Designing a minibinder against 8816_t:CDS:1

The binder covers a mostly helical surface of 8816_t:CDS:1, a protein from Glomeromycetes, where hydrophobic side chains lie among charged ones. The target sequence, which may be one domain of the protein, is: MVNIIEKQQENKELLNEIELLKQQLADKDRELNDYKNTEVNEQEEAEFKQNATERIHQMLVEMRNSLMHDYNWKEKENLEEVVERIVIDHFESTELATDLLKD

The starting design, an 87-residue minibinder with five helices, is: PEPPLSPEVERHIDEIVDFLERYAAPFPDSPEFREAARRALRELARRRSPRAIRRWLRVVRAVDLELLDRLSPPPLRELVEALRRAQ

The two are predicted to dock like this:
Amino acid sequence: MVNIIEKQQENKELLNEIELLKQQLADKDRELNDYKNTEVNEQEEAEFKQNATERIHQMLVEMRNSLMHDYNWKEKENLEEVVERIVIDHFESTELATDLLKD
Amino acid sequence: PEPPLSPEVERHIDEIVDFLERYAAPFPDSPEFREAARRALRELARRRSPRAIRRWLRVVRAVDLELLDRLSPPPLRELVEALRRAQ
């Protein structure tokens, strides 16, 4: 005849086993989420690299066009003023307009 | 006098300036271009926040340079030199 003390000990051991299994499930959940996030992060990183490269290319084209219109080819003295304006305008405008700069 | 930016932000600005000098400067080794770009980026950091500089650094660091080279027309410095020769 199983007495009350033996049943209490069995219940305690089962509760300990349940807690261990819960911890193992949580560990596996974290491991699975890490694996999924890695795959998503690699795709997101490749998309970010492509978009950043295209955006920088567009900025460089716009800077080239601005320098061609505004730069005084005969007087290097105004280069600083033109560069400062172009850099501020492009970096400020691009920052506001692109989702790539969201964080 | 303008307040100093942190050394970290200054390093970030310098990295962006190195990129701009390589790809956008009208002449090789252009101290005028570098200093103007640095001043502009410091202005941006002060007007918007140093976070703007970090976000631009993230974009610059992500550039696929092989793709950029394939997409880009001749470097700006070559175009400027060609135009000066034509005059």

None of these binders has been made or tested; all structures and binding effects are predictions. Every change is to the binder, and each variant is built from, and compared with, the best design so far.

How does changing Arg47 to Met affect binding, given that this helix 2 arginine forms a salt bridge with the target's Glu92? It sharply erodes predicted binding. No reliable pose emerges, probably because uncharged methionine cannot pair with the glutamate.

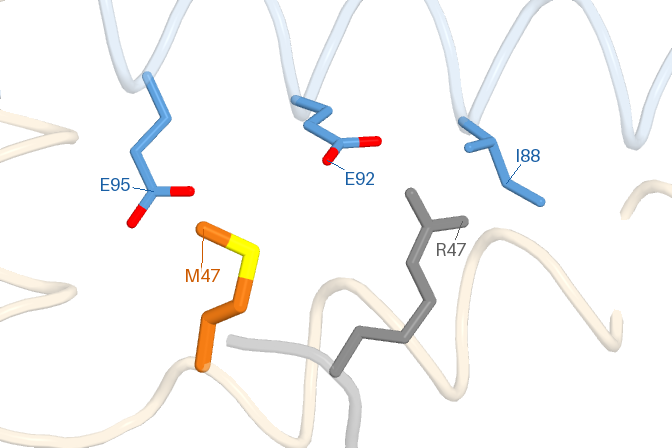
Arg47 to Met, overlaid on the earlier pose near target Ile88, Glu92 and Glu95, with the old side chain gray, the new orange and target residues blue. Only one of the repeated predictions is pictured each time, with dashes for its possible hydrogen bonds; a bond that most other predictions lack is treated as absent in the text.

Trp56, in helix 3, rests against the target's Met59, Phe91 and Thr94 and hydrogen bonds to the Phe91 backbone. Is Trp56 to Leu likely to gain or lose affinity? It is predicted to lose a great deal, and its placement becomes uncertain. Leucine presumably fills too little space, and its side chain cannot donate a hydrogen bond.

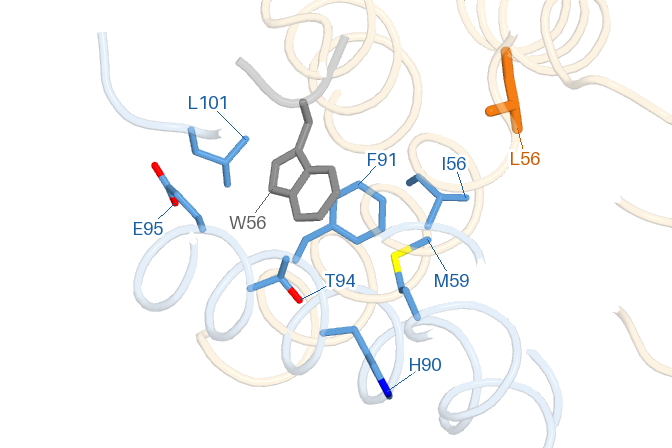
Trp56 to Leu, overlaid on the earlier pose near target Met59, Phe91 and Thr94.

Leu20, in helix 1, touches the target's Met63 and Phe91. If the binder carries Leu20 to Asn, does binding get stronger? No, it is predicted to weaken greatly, with no dependable pose. A polar amide seems a poor partner for these greasy neighbors.

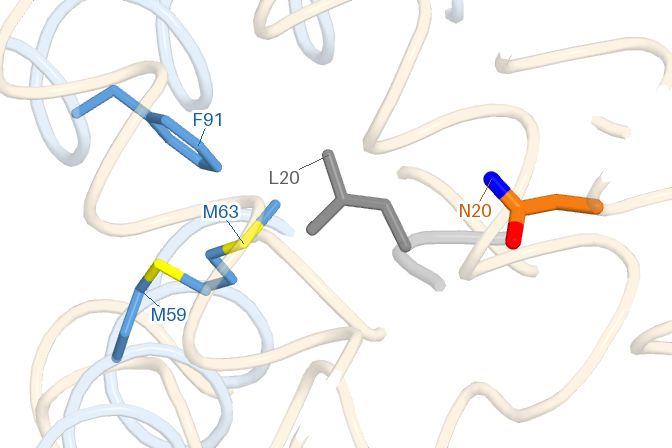
Leu20 to Asn, overlaid on the earlier pose near target Met63 and Phe91.

What does Glu32 to Pro do, at a helix 2 position that only grazes the target's Leu79 and Glu80? It erodes modelled binding severely, leaving no convincing complex. So light a contact explains little, but proline may distort the helix.

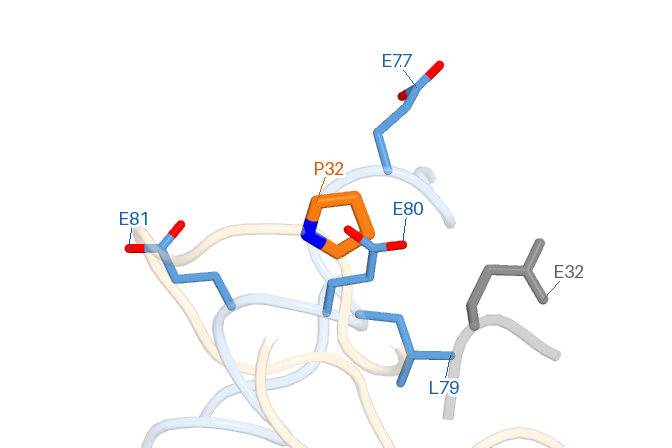
Glu32 to Pro, overlaid on the earlier pose near target Leu79 and Glu80.

Does Leu20 to Ala gain or lose affinity, again replacing the side chain against the target's Met63 and Phe91? It is expected to lose affinity. Alanine makes no lasting contact, the binder's Leu44 leaves target Glu92, and Trp56 loses its hydrogen bond. Alanine is probably too short, though less disruptive than polar asparagine.

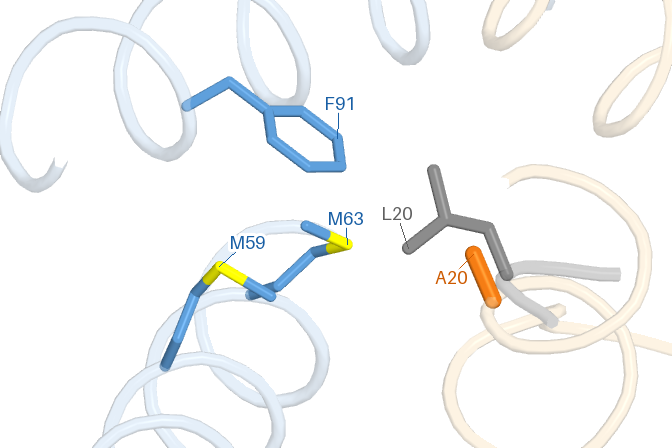
Leu20 to Ala near target Met63 and Phe91.

Leu41, in helix 2, sits against the target's Val87 and Phe91. Would Leu41 to Tyr strengthen binding? No, the prediction is weaker binding. Tyrosine keeps only Val87. The binder's Ala52 reaches target Phe91, but its Ile16 and Leu20 lose that residue, and Arg39 loses its salt bridge to target Glu84. The larger ring may crowd this patch.

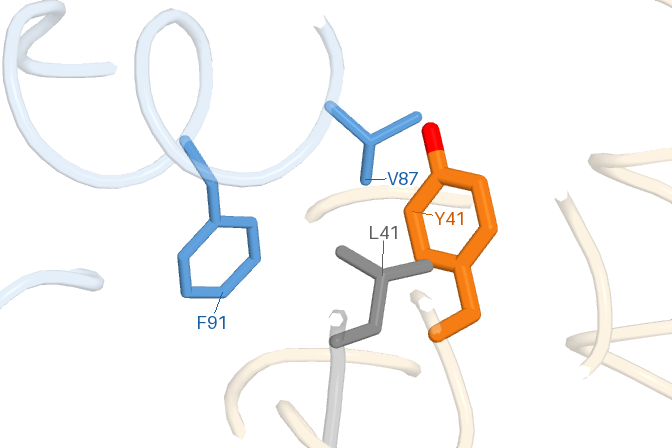
Leu41 to Tyr near target Val87 and Phe91.

How does Arg58 to Phe change binding, where the helix 3 arginine leans on the target's Phe48? Computed binding falls steeply, and no trustworthy pose remains. The contact does not explain this, though the arginine's charge or flexibility may matter.

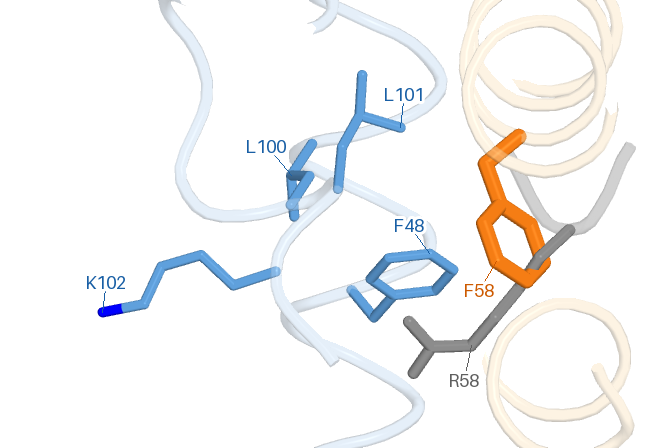
Arg58 to Phe, overlaid on the earlier pose near target Phe48 and Leu101.

The binder's Leu79, in helix 5, contacts the target's Arg64 and Met68. Is Leu79 to Pro likely to gain or lose affinity? It is predicted to gain, and becomes the best design so far. Proline makes no steady contact itself, but the binder's Leu20 now meets target Val87, Arg58 forms a salt bridge with target Asp103, and Asp64 touches target Lys49. The benefit seems indirect, perhaps from a reshaped helix 5 letting the binder settle differently.

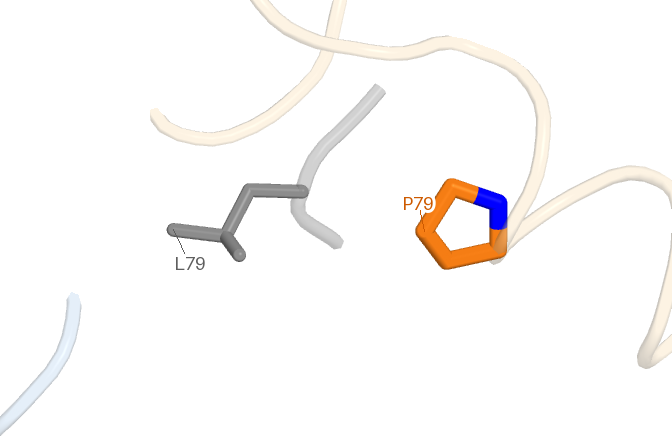
Leu79 to Pro, with the old binder overlaid on the new pose and no target residue near enough to draw.

Leu71, in helix 4, lies against the target's His57. If the binder also carries Leu71 to Tyr, is binding stronger? No, modelled binding weakens. Tyrosine still touches His57, but the pose shifts: the binder's Phe33 gains target Met63 and Leu67, while Leu20 loses target Met63, Val87 and Phe91. The bulkier ring may push the binder off better contacts.

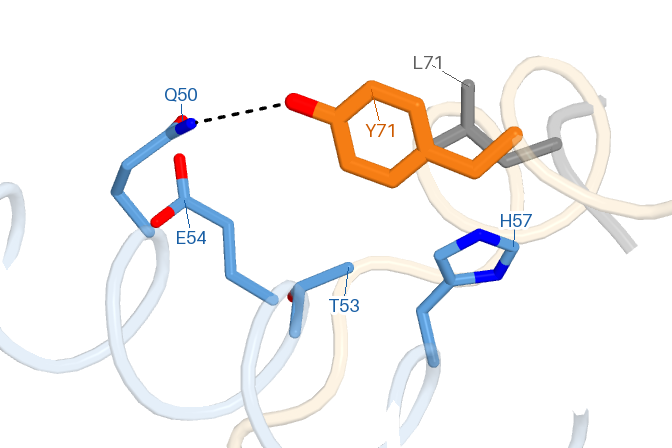
Leu71 to Tyr near target Thr53 and His57, with the old binder overlaid on the new pose.

What happens with Pro26 to Asp, replacing a loop residue that touches the target's Leu67 and Met68? Predicted binding erodes badly, without a credible pose. Aspartate probably loosens the loop and brings charge to a nonpolar spot.

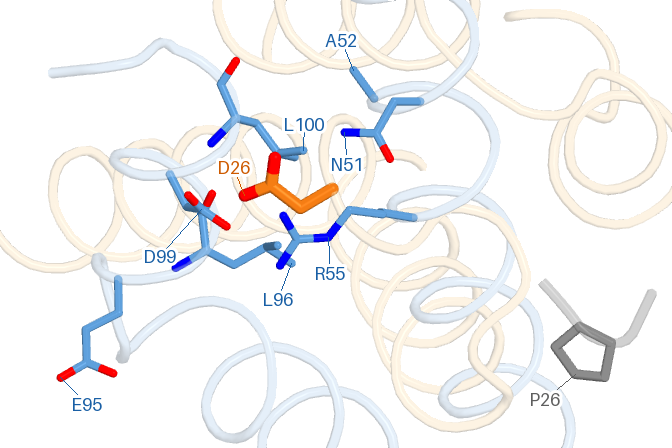
Pro26 to Asp, overlaid on the earlier pose, with target Arg55, Glu95 and Leu96 among the residues drawn.

Ala24, in helix 1, just brushes the target's Leu60, Met63, Arg64 and Leu67. Does Ala24 to Leu gain or lose affinity? It is expected to gain, and joins Pro79 in the best design so far. Leucine packs against target Leu60, Met63 and Arg64, apparently filling space that alanine leaves empty. The binder's Leu20 gives up target Met63, but Pro26 gains target Trp73 and Leu79, and Leu76 gains target Leu67.

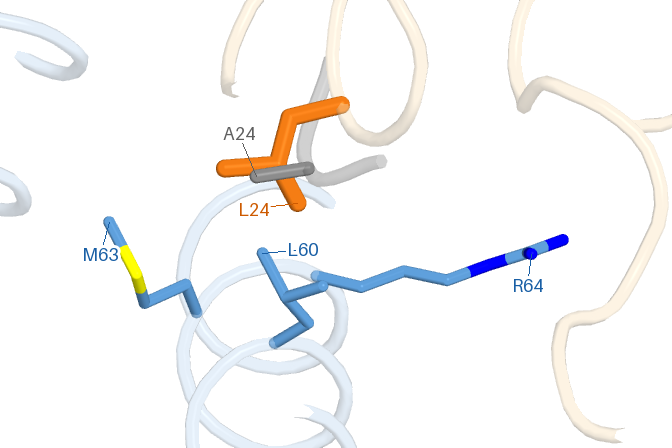
Ala24 to Leu near target Leu60, Met63 and Arg64.

Arg48, in helix 2, now hydrogen bonds to the backbone of the target's Glu92. Would Arg48 to Gln make binding stronger? No, it is predicted to be far weaker, with the pose unresolved. Glutamine can form hydrogen bonds, but may lack the reach and positive charge that suit this acidic site.

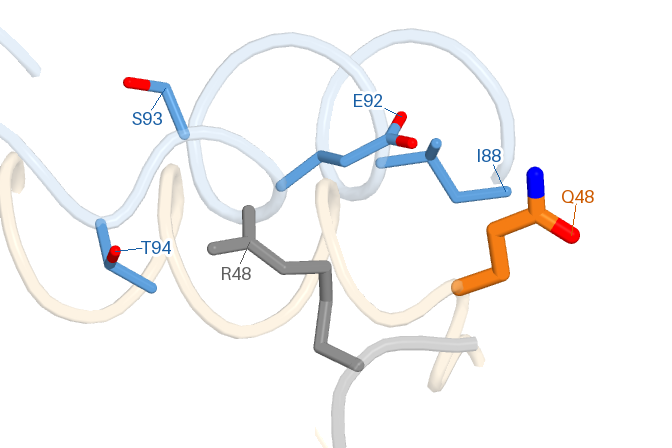
Arg48 to Gln, overlaid on the earlier pose near target Glu92 and Ser93.

How does Arg84 to Gln affect binding, when this helix 5 arginine no longer has a steady partner on the target? It leaves predicted binding about as is, and is not kept. Glutamine finds no partner either, which likely explains the tolerance. Elsewhere, the binder's Arg55 gains a contact with target Asp103, and Pro74 loses a backbone hydrogen bond to target Arg64.

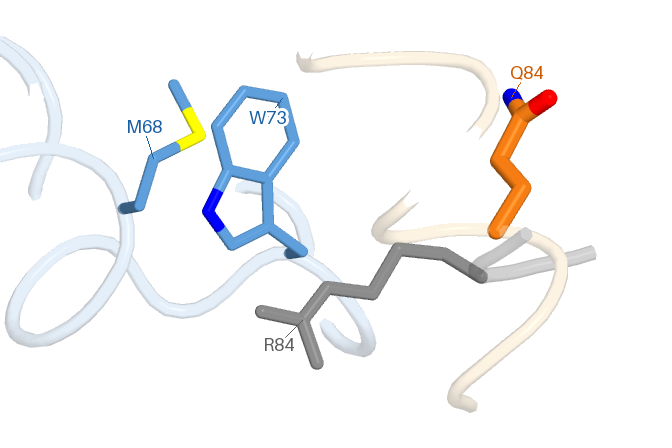
Arg84 to Gln near target Met68 and Trp73.

Glu81, also in helix 5, likewise makes no lasting contact with the target. Is Glu81 to Ala likely to gain or lose affinity? The computed loss is large, and no firm pose is found. The contacts offer no explanation.

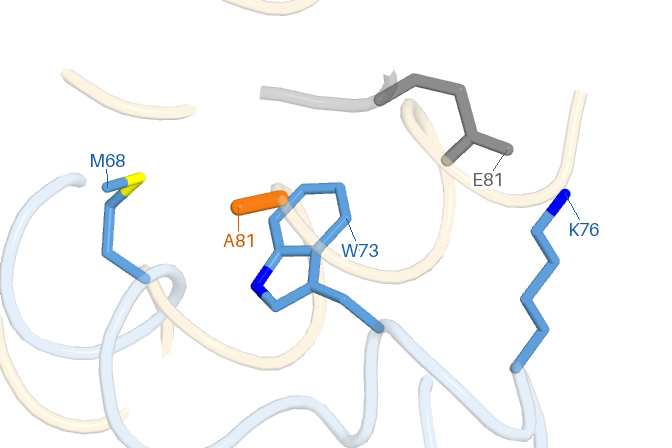
Glu81 to Ala, overlaid on the earlier pose near target Met68, Trp73 and Lys76.

Val59, in helix 3, nestles among the target's Ile56, Ala97, Leu100 and Leu101. With Val59 to Gln, does binding get stronger? No, it is expected to weaken. Glutamine instead touches target Phe48 and hydrogen bonds to target Arg55, while the binder's own Arg55 trades target Leu101 for a salt bridge with Glu95. The new polar links apparently cannot repay the lost hydrophobic packing.

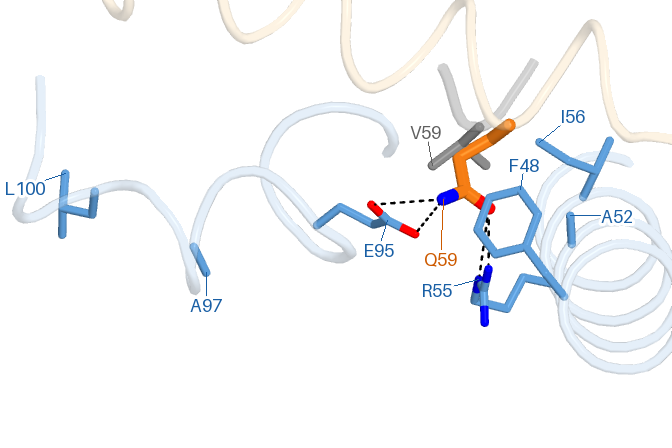
Val59 to Gln near target Phe48, Arg55, Ile56 and Leu100.

What does Ala62 to Leu do, where helix 3 meets the target's Phe48? It greatly erodes modelled binding, and the binder cannot be placed with confidence. There may be room here for little more than a methyl group.

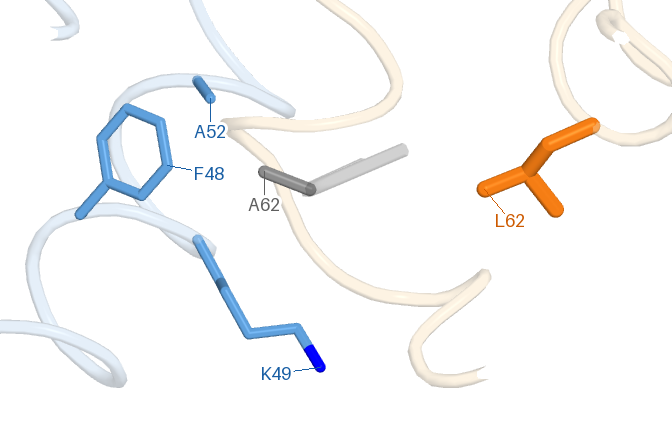
Ala62 to Leu, overlaid on the earlier pose near target Phe48, Lys49 and Ala52.

The binder's Leu20 now rests on the target's Val87 and Phe91. Does Leu20 to Gln gain or lose affinity? It is predicted to lose heavily, yielding no reliable pose. Together with asparagine and alanine, this suggests that the site needs both bulk and nonpolar character.

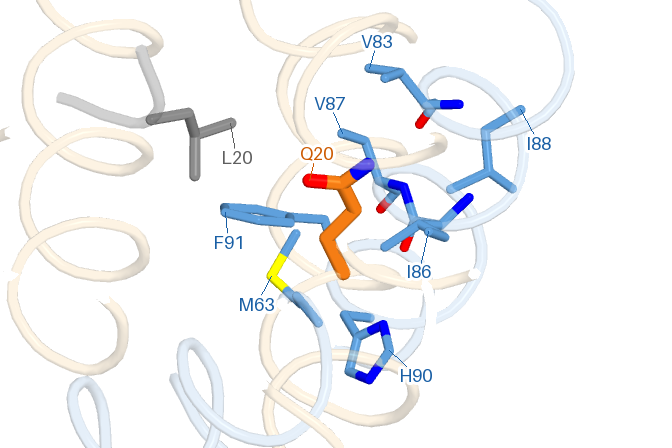
Leu20 to Gln, overlaid on the earlier pose near target Val87 and Phe91.

Pro73, in the loop before helix 5, touches the target's Arg64. Would Pro73 to Ala strengthen binding? No, computed binding is much weaker. Alanine loses the contact, the binder's Pro74 loses its backbone hydrogen bond to target Arg64, and Leu20 leaves target Val87, although Arg48 gains a salt bridge with target Glu92. Proline's rigidity probably holds the loop in place.

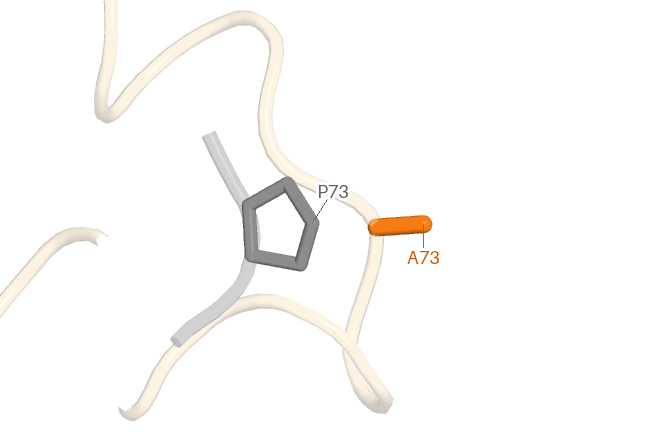
Pro73 to Ala, with the old binder overlaid on the new pose and no target residue near enough to draw.

The best design overall carries Leu79 to Pro and Ala24 to Leu. It has a confidently modelled interface and is predicted to bind far better than the starting design. Its sequence is: PEPPLSPEVERHIDEIVDFLERYLAPFPDSPEFREAARRALRELARRRSPRAIRRWLRVVRAVDLELLDRLSPPPLREPVEALRRAQ

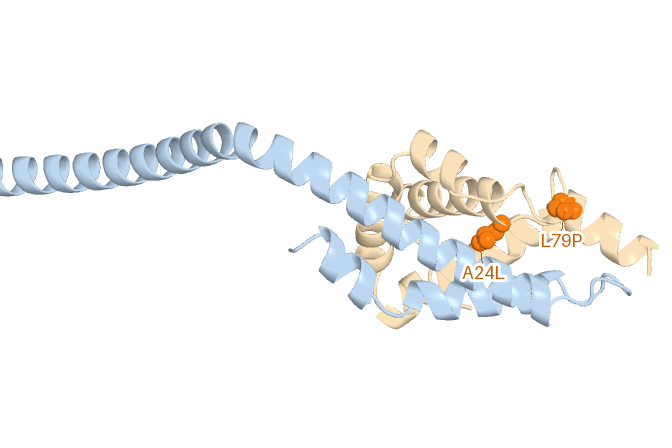
The final complex, with the target pale blue, the binder pale orange and the changed side chains, Leu24 and Pro79, as orange spheres.

The predictions favor a binder that covers this target's hydrophobic patches with well-fitted nonpolar side chains. The binder's Leu20 and Leu41 cover target Val87 and Phe91, Trp56 adds a large ring and a hydrogen bond at Phe91, Val59 fits beside target Ile56 and Leu101, and Leu24 reaches target Leu60 and Met63. Beside the target's Glu92, they favor arginine at binder positions 47 and 48. They also favor keeping the binder's loop prolines at 26 and 73, along with Arg58, Glu81 and the indirectly helpful Pro79.

The predictions disfavor polar side chains at binder positions 20 and 59, smaller ones at 20 and 56, extra bulk at 41, 62 and 71, and proline at 32.